# Fitting a minibinder to a Fusibacter transcriptional regulator

How can a binder cover a surface that mixes acidic side chains, small hydroxyl groups and exposed hydrophobic patches? Polar groups need new partners when they shed water, while nonpolar ones need a close fit. This site on a transcriptional regulator from Fusibacter poses both problems for an 87-residue helical minibinder.

Target sequence: MDEKMRHENSLLKLETLLEALAELKGQCAVQLIHDLNSDQLTVKQLEYLKLIDEFEATTISNLAEILDLKKPTVTETVHKLQKLDCVMKHQCSMDGRIYYITLTDKGEKLARLDQRSYNYLVEKIAERLETEEIELLILLLEKLTI

Starting binder: ESEFEELIRLMEEVQAKVEALRERLKNRSPSDGEMLERSAEGYRRFLERLRRRIASGNPAITYRRTLRLVRARLAFFNELADAYAAQ

Folding the sequences together gives this model.
């Protein structure tokens, strides 16, 4: 097998392994959503949860501005998330028209799904590799980060 | 560049608004004070993540998106400030 063929076979194998890792991460995400009885959440609803998590506390007006949406649209979505036990509303004492929006524990877990999926992937890697091999993998991956 | 300078100015403005709101909320509204501190903690975590991305040399940092997020945080604190000014 010549050098060109060996190189091409290596790139094909790398592609297959990267796809397998992406599948493992995706399986964790699906299982977490299922465990939280949240299989019916939309991508849009998850985006709301991520933004609310980033802000810790926000408002309807603030979400509307960030998302470039009309306030009634945001209010409807936040209401649905509240019914799903993903968010809480807290009325501002100085202006009753202002509601702070925060996450419940369930909402927080869903908002951090991506991070939790990577934690799962790291655990799977740690089950299969020795510490020295993990350190080598880190060195190789650091060459790829830009 | 002007985008980086604008980011620094906005970050300073956010911090100034948080400090001003803390003073105005002092001993006045524990529940609104709690929400202020939660949002301020969210901002602190955002800055920490931003610092890590800059330190790692991550070219995916787009100042336009980062500015949008900082402006949104400033808008939150301005909304609270307006509510207090109406008293």
């Amino acid at each position: 097998m010549d050098e060109k063929m060996r190189h091409e076979n290596s790139l094909l194998k790398l592609e297959t392994l990267l796809e397998a890792l992406a599948e493992l991460k995706g399986q964790c995400a699906v299982q977490l959503i299922h465990d939280l009885n949240s299989d019916q959440l939309t991508v849009k609803q998850l985006e709301y949860l991520k933004l609310i998590d980033e802000f810790e506390a926000t408002t309807i007006s603030n979400l509307a501005e960030i998302l470039d949406l009309k306030k009634p649209t945001v209010t409807e979505t936040v209401h649905k998330l509240q019914k799903l036990d993903c968010v809480m509303k807290h009325q501002c004492s100085m202006d009753g028209r202002i509601y702070y929006i925060t996450l419940t524990d369930k909402g927080e877990k869903l908002a951090r799904l991506d991070q939790r999926s990577y934690n799962y992937l790291v655990e799977k890697i740690a089950e299969r590799l020795e510490t020295e091999e993990i350190e080598l993998l880190i060195l190789l991956l650091e060459k790829l980060t830009i | 560049e002007s985008e980086f300078e604008e980011l620094i100015r906005l970050m300073e403005e956010v911090q100034a608004k948080v400090e001003a709101l803390r003073e105005r909320l002092k001993n006045r509204s524990p529940s609104d004070g709690e929400m202020l501190e939660r949002s301020a903690e969210g901002y602190r975590r955002f800055l920490e993540r931003l610092r890590r991305r800059i330190a790692s040399g991550n070219p995916a940092i787009t100042y336009r998106r980062t500015l949008r997020l900082v402006r949104a945080r400033l808008a939150f604190f301005n909304e609270l400030a307006d509510a207090y000014a109406a008293q």

All structures and binding outcomes here are computed, and none has been tested by experiment. Each round changes binder residues in the current lead, which at first is the starting design.

## Round 1

Q: Is E79->R with L80->A a gain or a loss for predicted binding?

A: Seemingly a large loss. Binder E79 hydrogen-bonds to target T59 and touches target I98, while binder L80 rests on target Y100. The variant cannot be placed reliably. Either the reversed charge or the smaller hydrophobic side chain could be responsible.

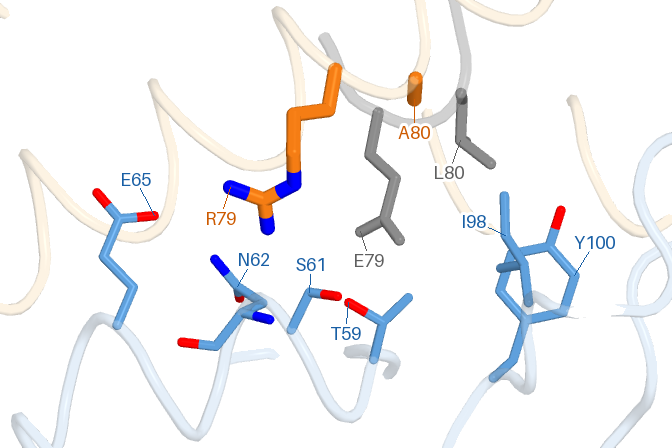
E79->R and L80->A overlaid on the earlier pose near target T59, I98 and Y100, with old side chains gray, new ones orange and target residues blue. Dashes in these pictures mark polar contacts in a single prediction; some don't hold up in repeat predictions, and the text doesn't count them.

## Round 2

Q: Are E41->M and F46->H expected to increase affinity?

A: No; a large decrease is expected. On binder helix 2, E41 only grazes target E56, and F46 only grazes target E54. Such faint contacts do not explain why the variant lacks a convincing binding position.

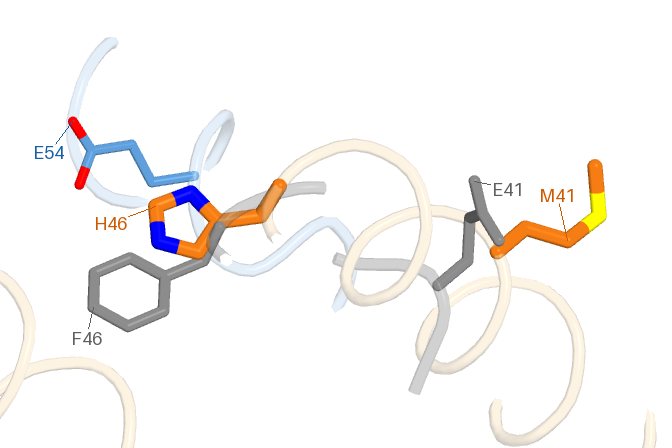
F46->H and E41->M, shown with target E54.

## Round 3

Q: Does F76->G with E79->V enhance modelled affinity over the current lead?

A: No, it is greatly diminished. Binder F76, on helix 3, lies across target A57, T58, T59 and Y100. Glycine removes that ring and may loosen the helix, while valine cannot replace the side-chain hydrogen bond to target T59. No dependable complex emerges.

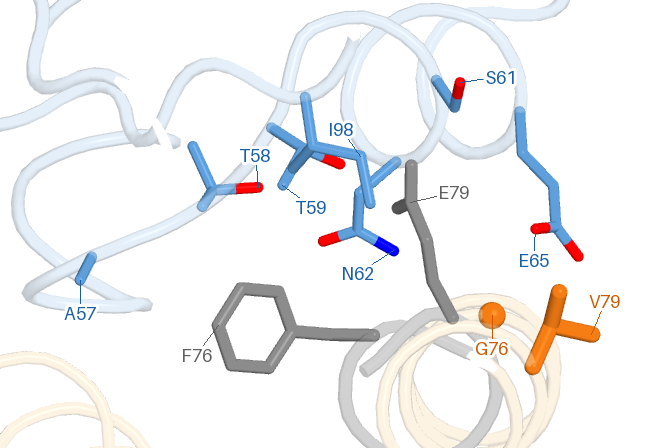
F76->G and E79->V overlaid on the earlier pose near target A57, T58, T59 and I98.

## Round 4

Q: Would you call D32->N with F76->M a predicted gain or loss?

A: Seemingly a heavy loss. Binder D32 hydrogen-bonds to target S93 and Y100. Asparagine keeps its size but drops its charge, and methionine replaces the flat ring of binder F76 with a flexible chain. Either may contribute to the variant's uncertain placement.

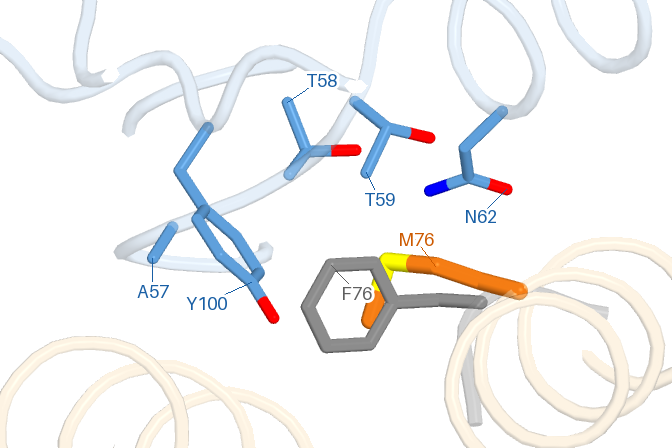
F76->M beside target A57, T58, T59 and Y100.

## Round 5

Q: Should we expect D32->F and R73->M to raise affinity?

A: No; a steep fall is expected. Binder R73 forms a salt bridge and a backbone hydrogen bond with target E54, and leans on target F55. Nonpolar replacements cannot reproduce the polar bonds of binder D32 or R73, which may explain why no clear docking arrangement remains.

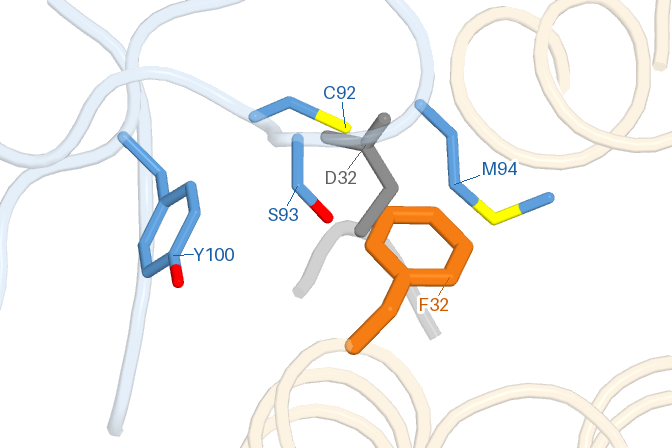
D32->F beside target C92, S93, M94 and Y100.

## Round 6

Q: Does R65->S with Y84->I show enhanced predicted affinity?

A: Yes, enhanced, and both changes enter the current lead. Binder position 65 has no lasting target contact before or after. Binder I84 meets target M94 as the tyrosine does, and binder L25 now joins it, while binder D32 loses contact with target C92. Better hydrophobic packing around the methionine is plausible, though neither change is tested alone.

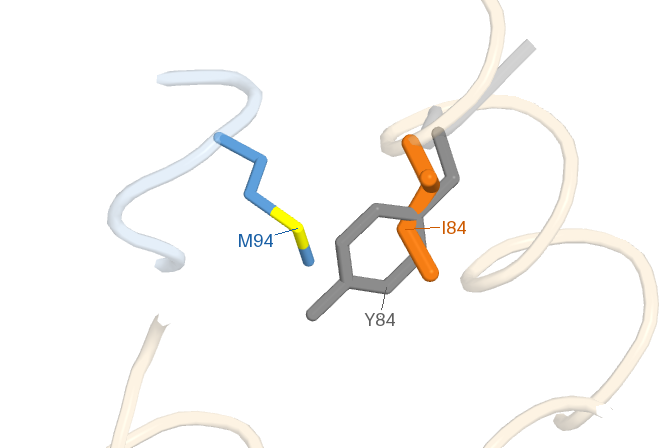
Y84->I beside target M94.

## Round 7

Q: Is S39->A with F76->T a gain or a loss in computed binding?

A: Seemingly a large loss. Alanine gives up a hydrogen bond to the backbone of target A57. Threonine bonds to target N62 but abandons the ring's contacts with target T58, T59 and Y100. Binder D32 also loses packing, and binder A72 its backbone bond to target N62. The new polar contact apparently cannot compensate.

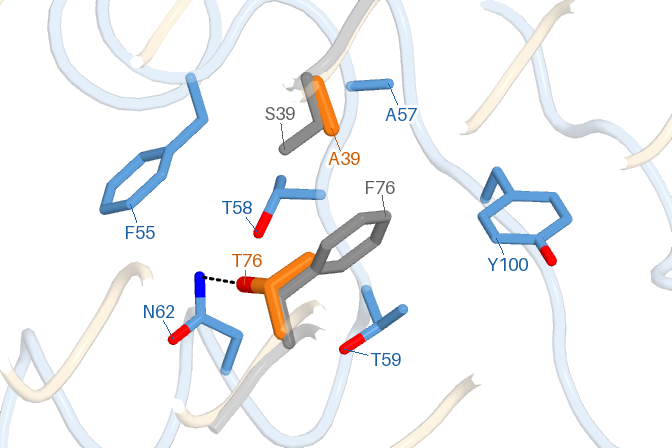
F76->T and S39->A among target A57, T59, N62 and Y100.

## Round 8

Q: Are M35->I and E79->D expected to strengthen binding?

A: No; much weaker binding is expected. Binder I35 retains contact with target H90 and Y100, but binder D79 loses the bond to target T59, probably because aspartate is shorter. Binder S39 also loses its bond to target A57, and binder A83 leaves target M94.

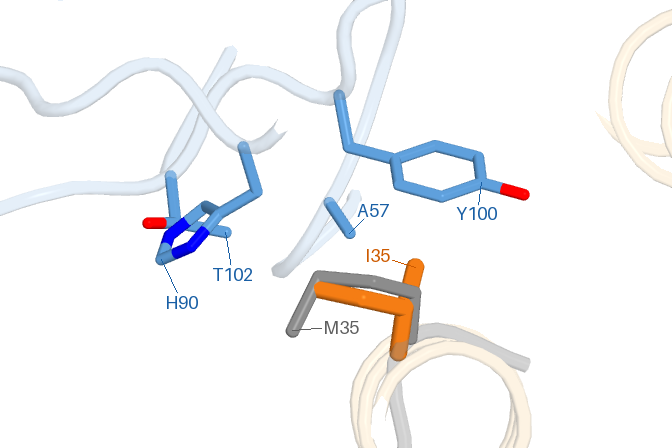
M35->I beside target H90, Y100 and T102.

## Round 9

Q: Does A72->E with F76->Y improve on the current lead's modelled affinity?

A: No, it is sharply diminished. Binder A72 sits against target F55 and I66, a hydrophobic spot that probably suits glutamate poorly. Tyrosine adds a hydroxyl needing both room and a partner. The variant has no trustworthy bound structure to distinguish these effects.

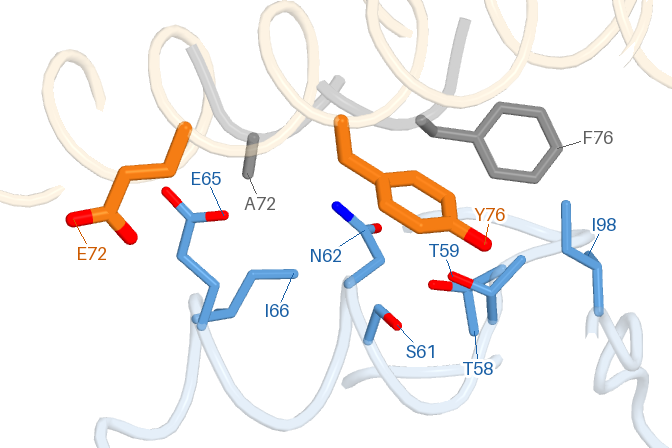
F76->Y and A72->E overlaid on the earlier pose near target T59, N62 and I66.

## Round 10

Q: Is L80->V with Q87->V a predicted gain or loss?

A: Seemingly neither, and the current lead stays. The shorter binder V80 only skims target M94 and Y100, while binder V87 maintains contact with target M94. Some loss of packing here appears tolerable.

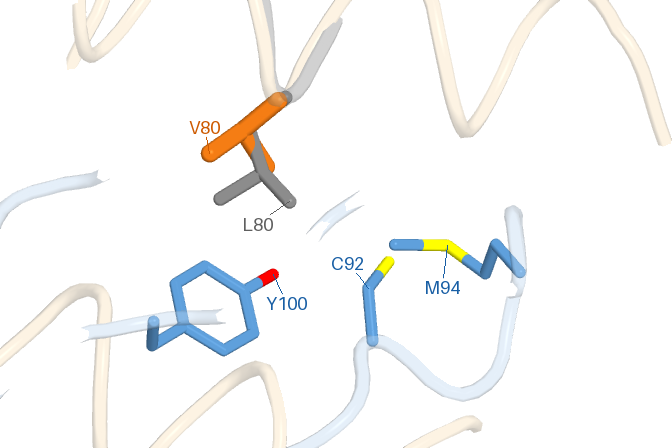
L80->V beside target C92, M94 and Y100.

## Round 11

Q: Are E41->D and R68->E expected to increase affinity?

A: No; little difference is expected, and neither is kept. Both new residues lack persistent target contacts. The hydrogen bond from binder R68 to the backbone of target I66 disappears, suggesting that it is dispensable.

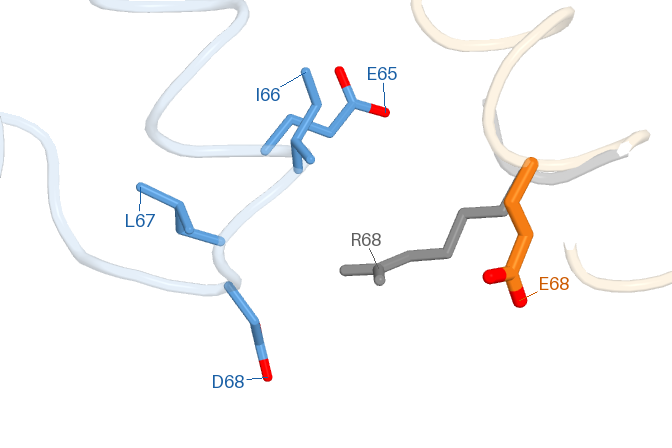
R68->E near target E65, I66, L67 and D68.

## Round 12

Q: Does D32->Y with A83->Q enhance computed affinity?

A: No, it is greatly diminished. Binder D32 and A83 both touch target M94, and the aspartate also bonds to target S93 and Y100. Larger side chains may crowd this region, although the variant's position is too uncertain to tell.

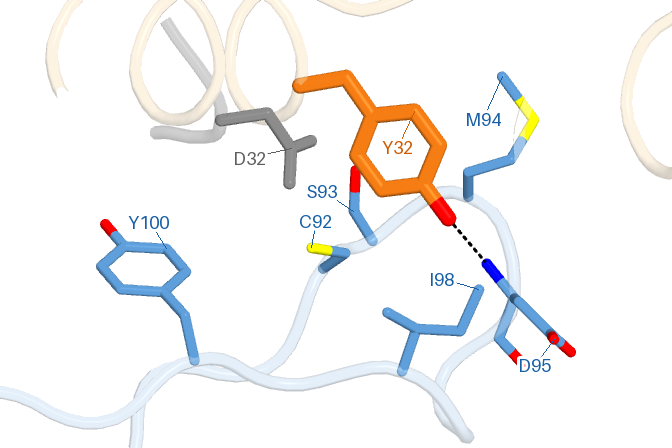
D32->Y beside target S93, M94 and Y100.

## Round 13

Q: Would you judge S31->A with D32->E a gain or a loss for predicted binding?

A: Seemingly a loss. Binder S31 has only a glancing contact with target S93 to give up. Binder E32 still bonds to that serine but no longer to target Y100, hinting that length matters as well as charge. Binder S39 loses its bond to target A57, and binder A83 its contact with target M94.

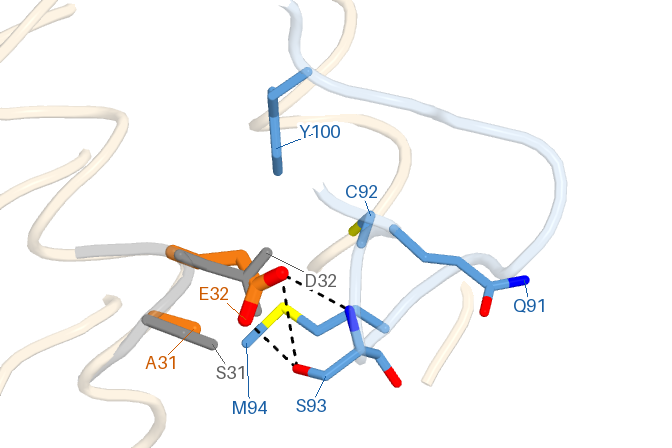
D32->E and S31->A beside target C92, S93, M94 and Y100.

## Round 14

Q: Should F46->A and R73->E be expected to raise affinity?

A: No; a large drop is expected. Both binder positions lie near target E54, and glutamate replaces its salt-bridge partner with a like charge. Repulsion is a reasonable guess, but losing phenylalanine may also matter, and no reliable complex is predicted.

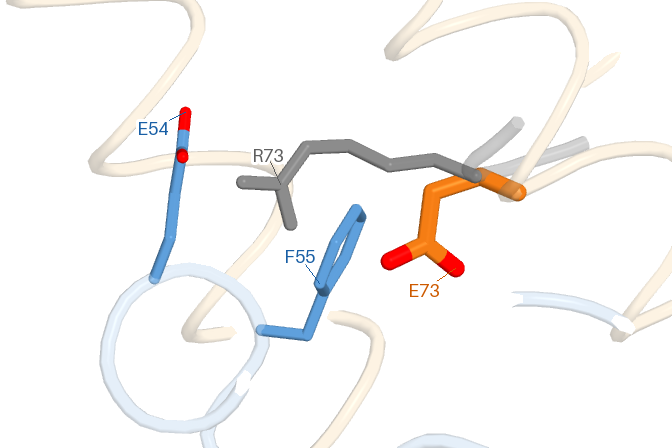
R73->E beside target E54 and F55.

## Round 15

Q: Does F76->Y with A83->D show enhanced modelled affinity?

A: No, it is much diminished. The pair adds a hydroxyl to the ring lying on target T58, T59 and Y100, and a charge beside target M94. Burying either could be costly, and the variant finds no convincing fit.

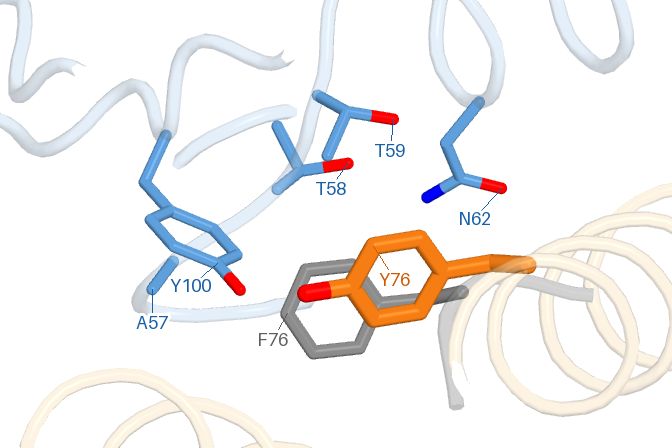
F76->Y beside target T58, T59, N62 and Y100.

## Round 16

Q: Is R38->K with S39->A a predicted gain or loss?

A: Seemingly a gain, and both changes join the current lead. Binder position 38 shifts from target T102 to E56, an acidic neighbor suited to lysine. Binder R45 gains a salt bridge with target D53, while binder A83 leaves target M94. Improved charge pairing may outweigh the lost serine bond to target A57. Since S39->A is tolerated here, F76->T is the likelier cause of the loss in round 7.

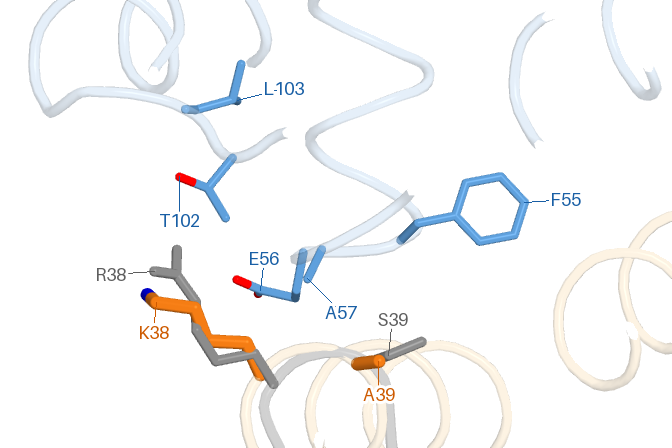
R38->K and S39->A among target F55, E56, A57 and T102.

## Round 17

Q: Are E41->R and R68->P expected to increase affinity?

A: No; about the same affinity is expected, so neither is kept. Binder R41 adds a salt bridge with target E56, while binder P68 loses contact with target I66 and may strain helix 3. These effects could be small or could cancel.

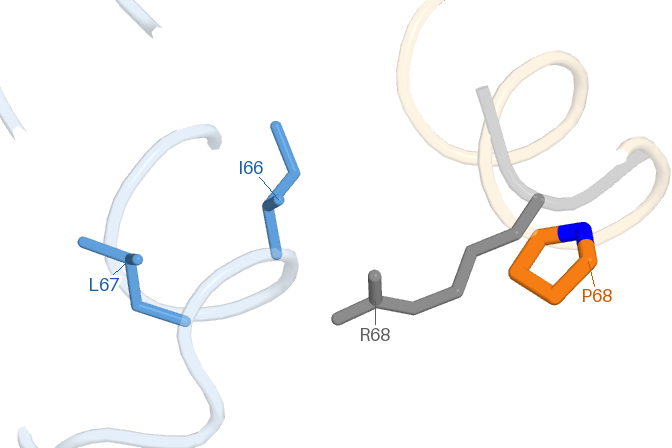
R68->P beside target I66 and L67.

## What this target wants

The best design carries R38->K, S39->A, R65->S and Y84->I. Its interface is confidently modelled, and its predicted binding is far better than the starting design's.

Final binder: ESEFEELIRLMEEVQAKVEALRERLKNRSPSDGEMLEKAAEGYRRFLERLRRRIASGNPAITYRSTLRLVRARLAFFNELADAIAAQ

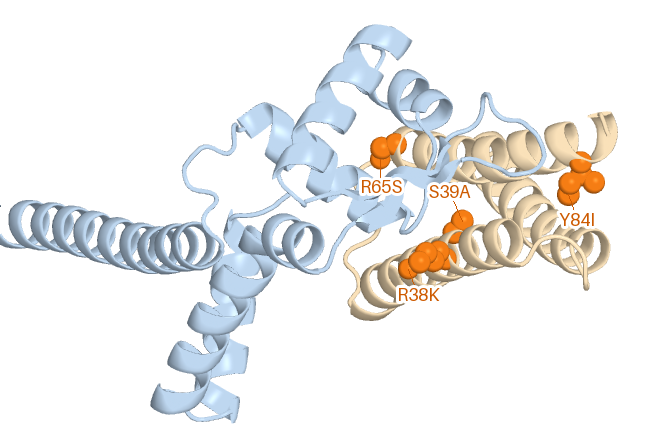
The final complex, with the target pale blue, the binder pale orange and side chains that differ from the start as orange spheres.

The predictions favor a short carboxylate at binder position 32 for target S93 and Y100, phenylalanine at binder 76 against target T58, T59 and Y100, and glutamate at binder 79 to reach target T59 and S61. These preferences are inferred from paired changes.

They also favor positive binder residues (K38, R45, R49 and R73) facing the acidic target D53, E54 and E56. Nonpolar contacts complete the modelled interface: binder L25 and I84 around target M94, binder M35 on target H90 and Y100, and the small binder A72 against target F55 and I66.

Binder positions 68, 80 and 87 appear more forgiving. The predictions argue against replacing binder D32, F76 or E79, even with close chemical relatives, against removing the positive charge at binder 73, and against placing acids at binder 72 or 83.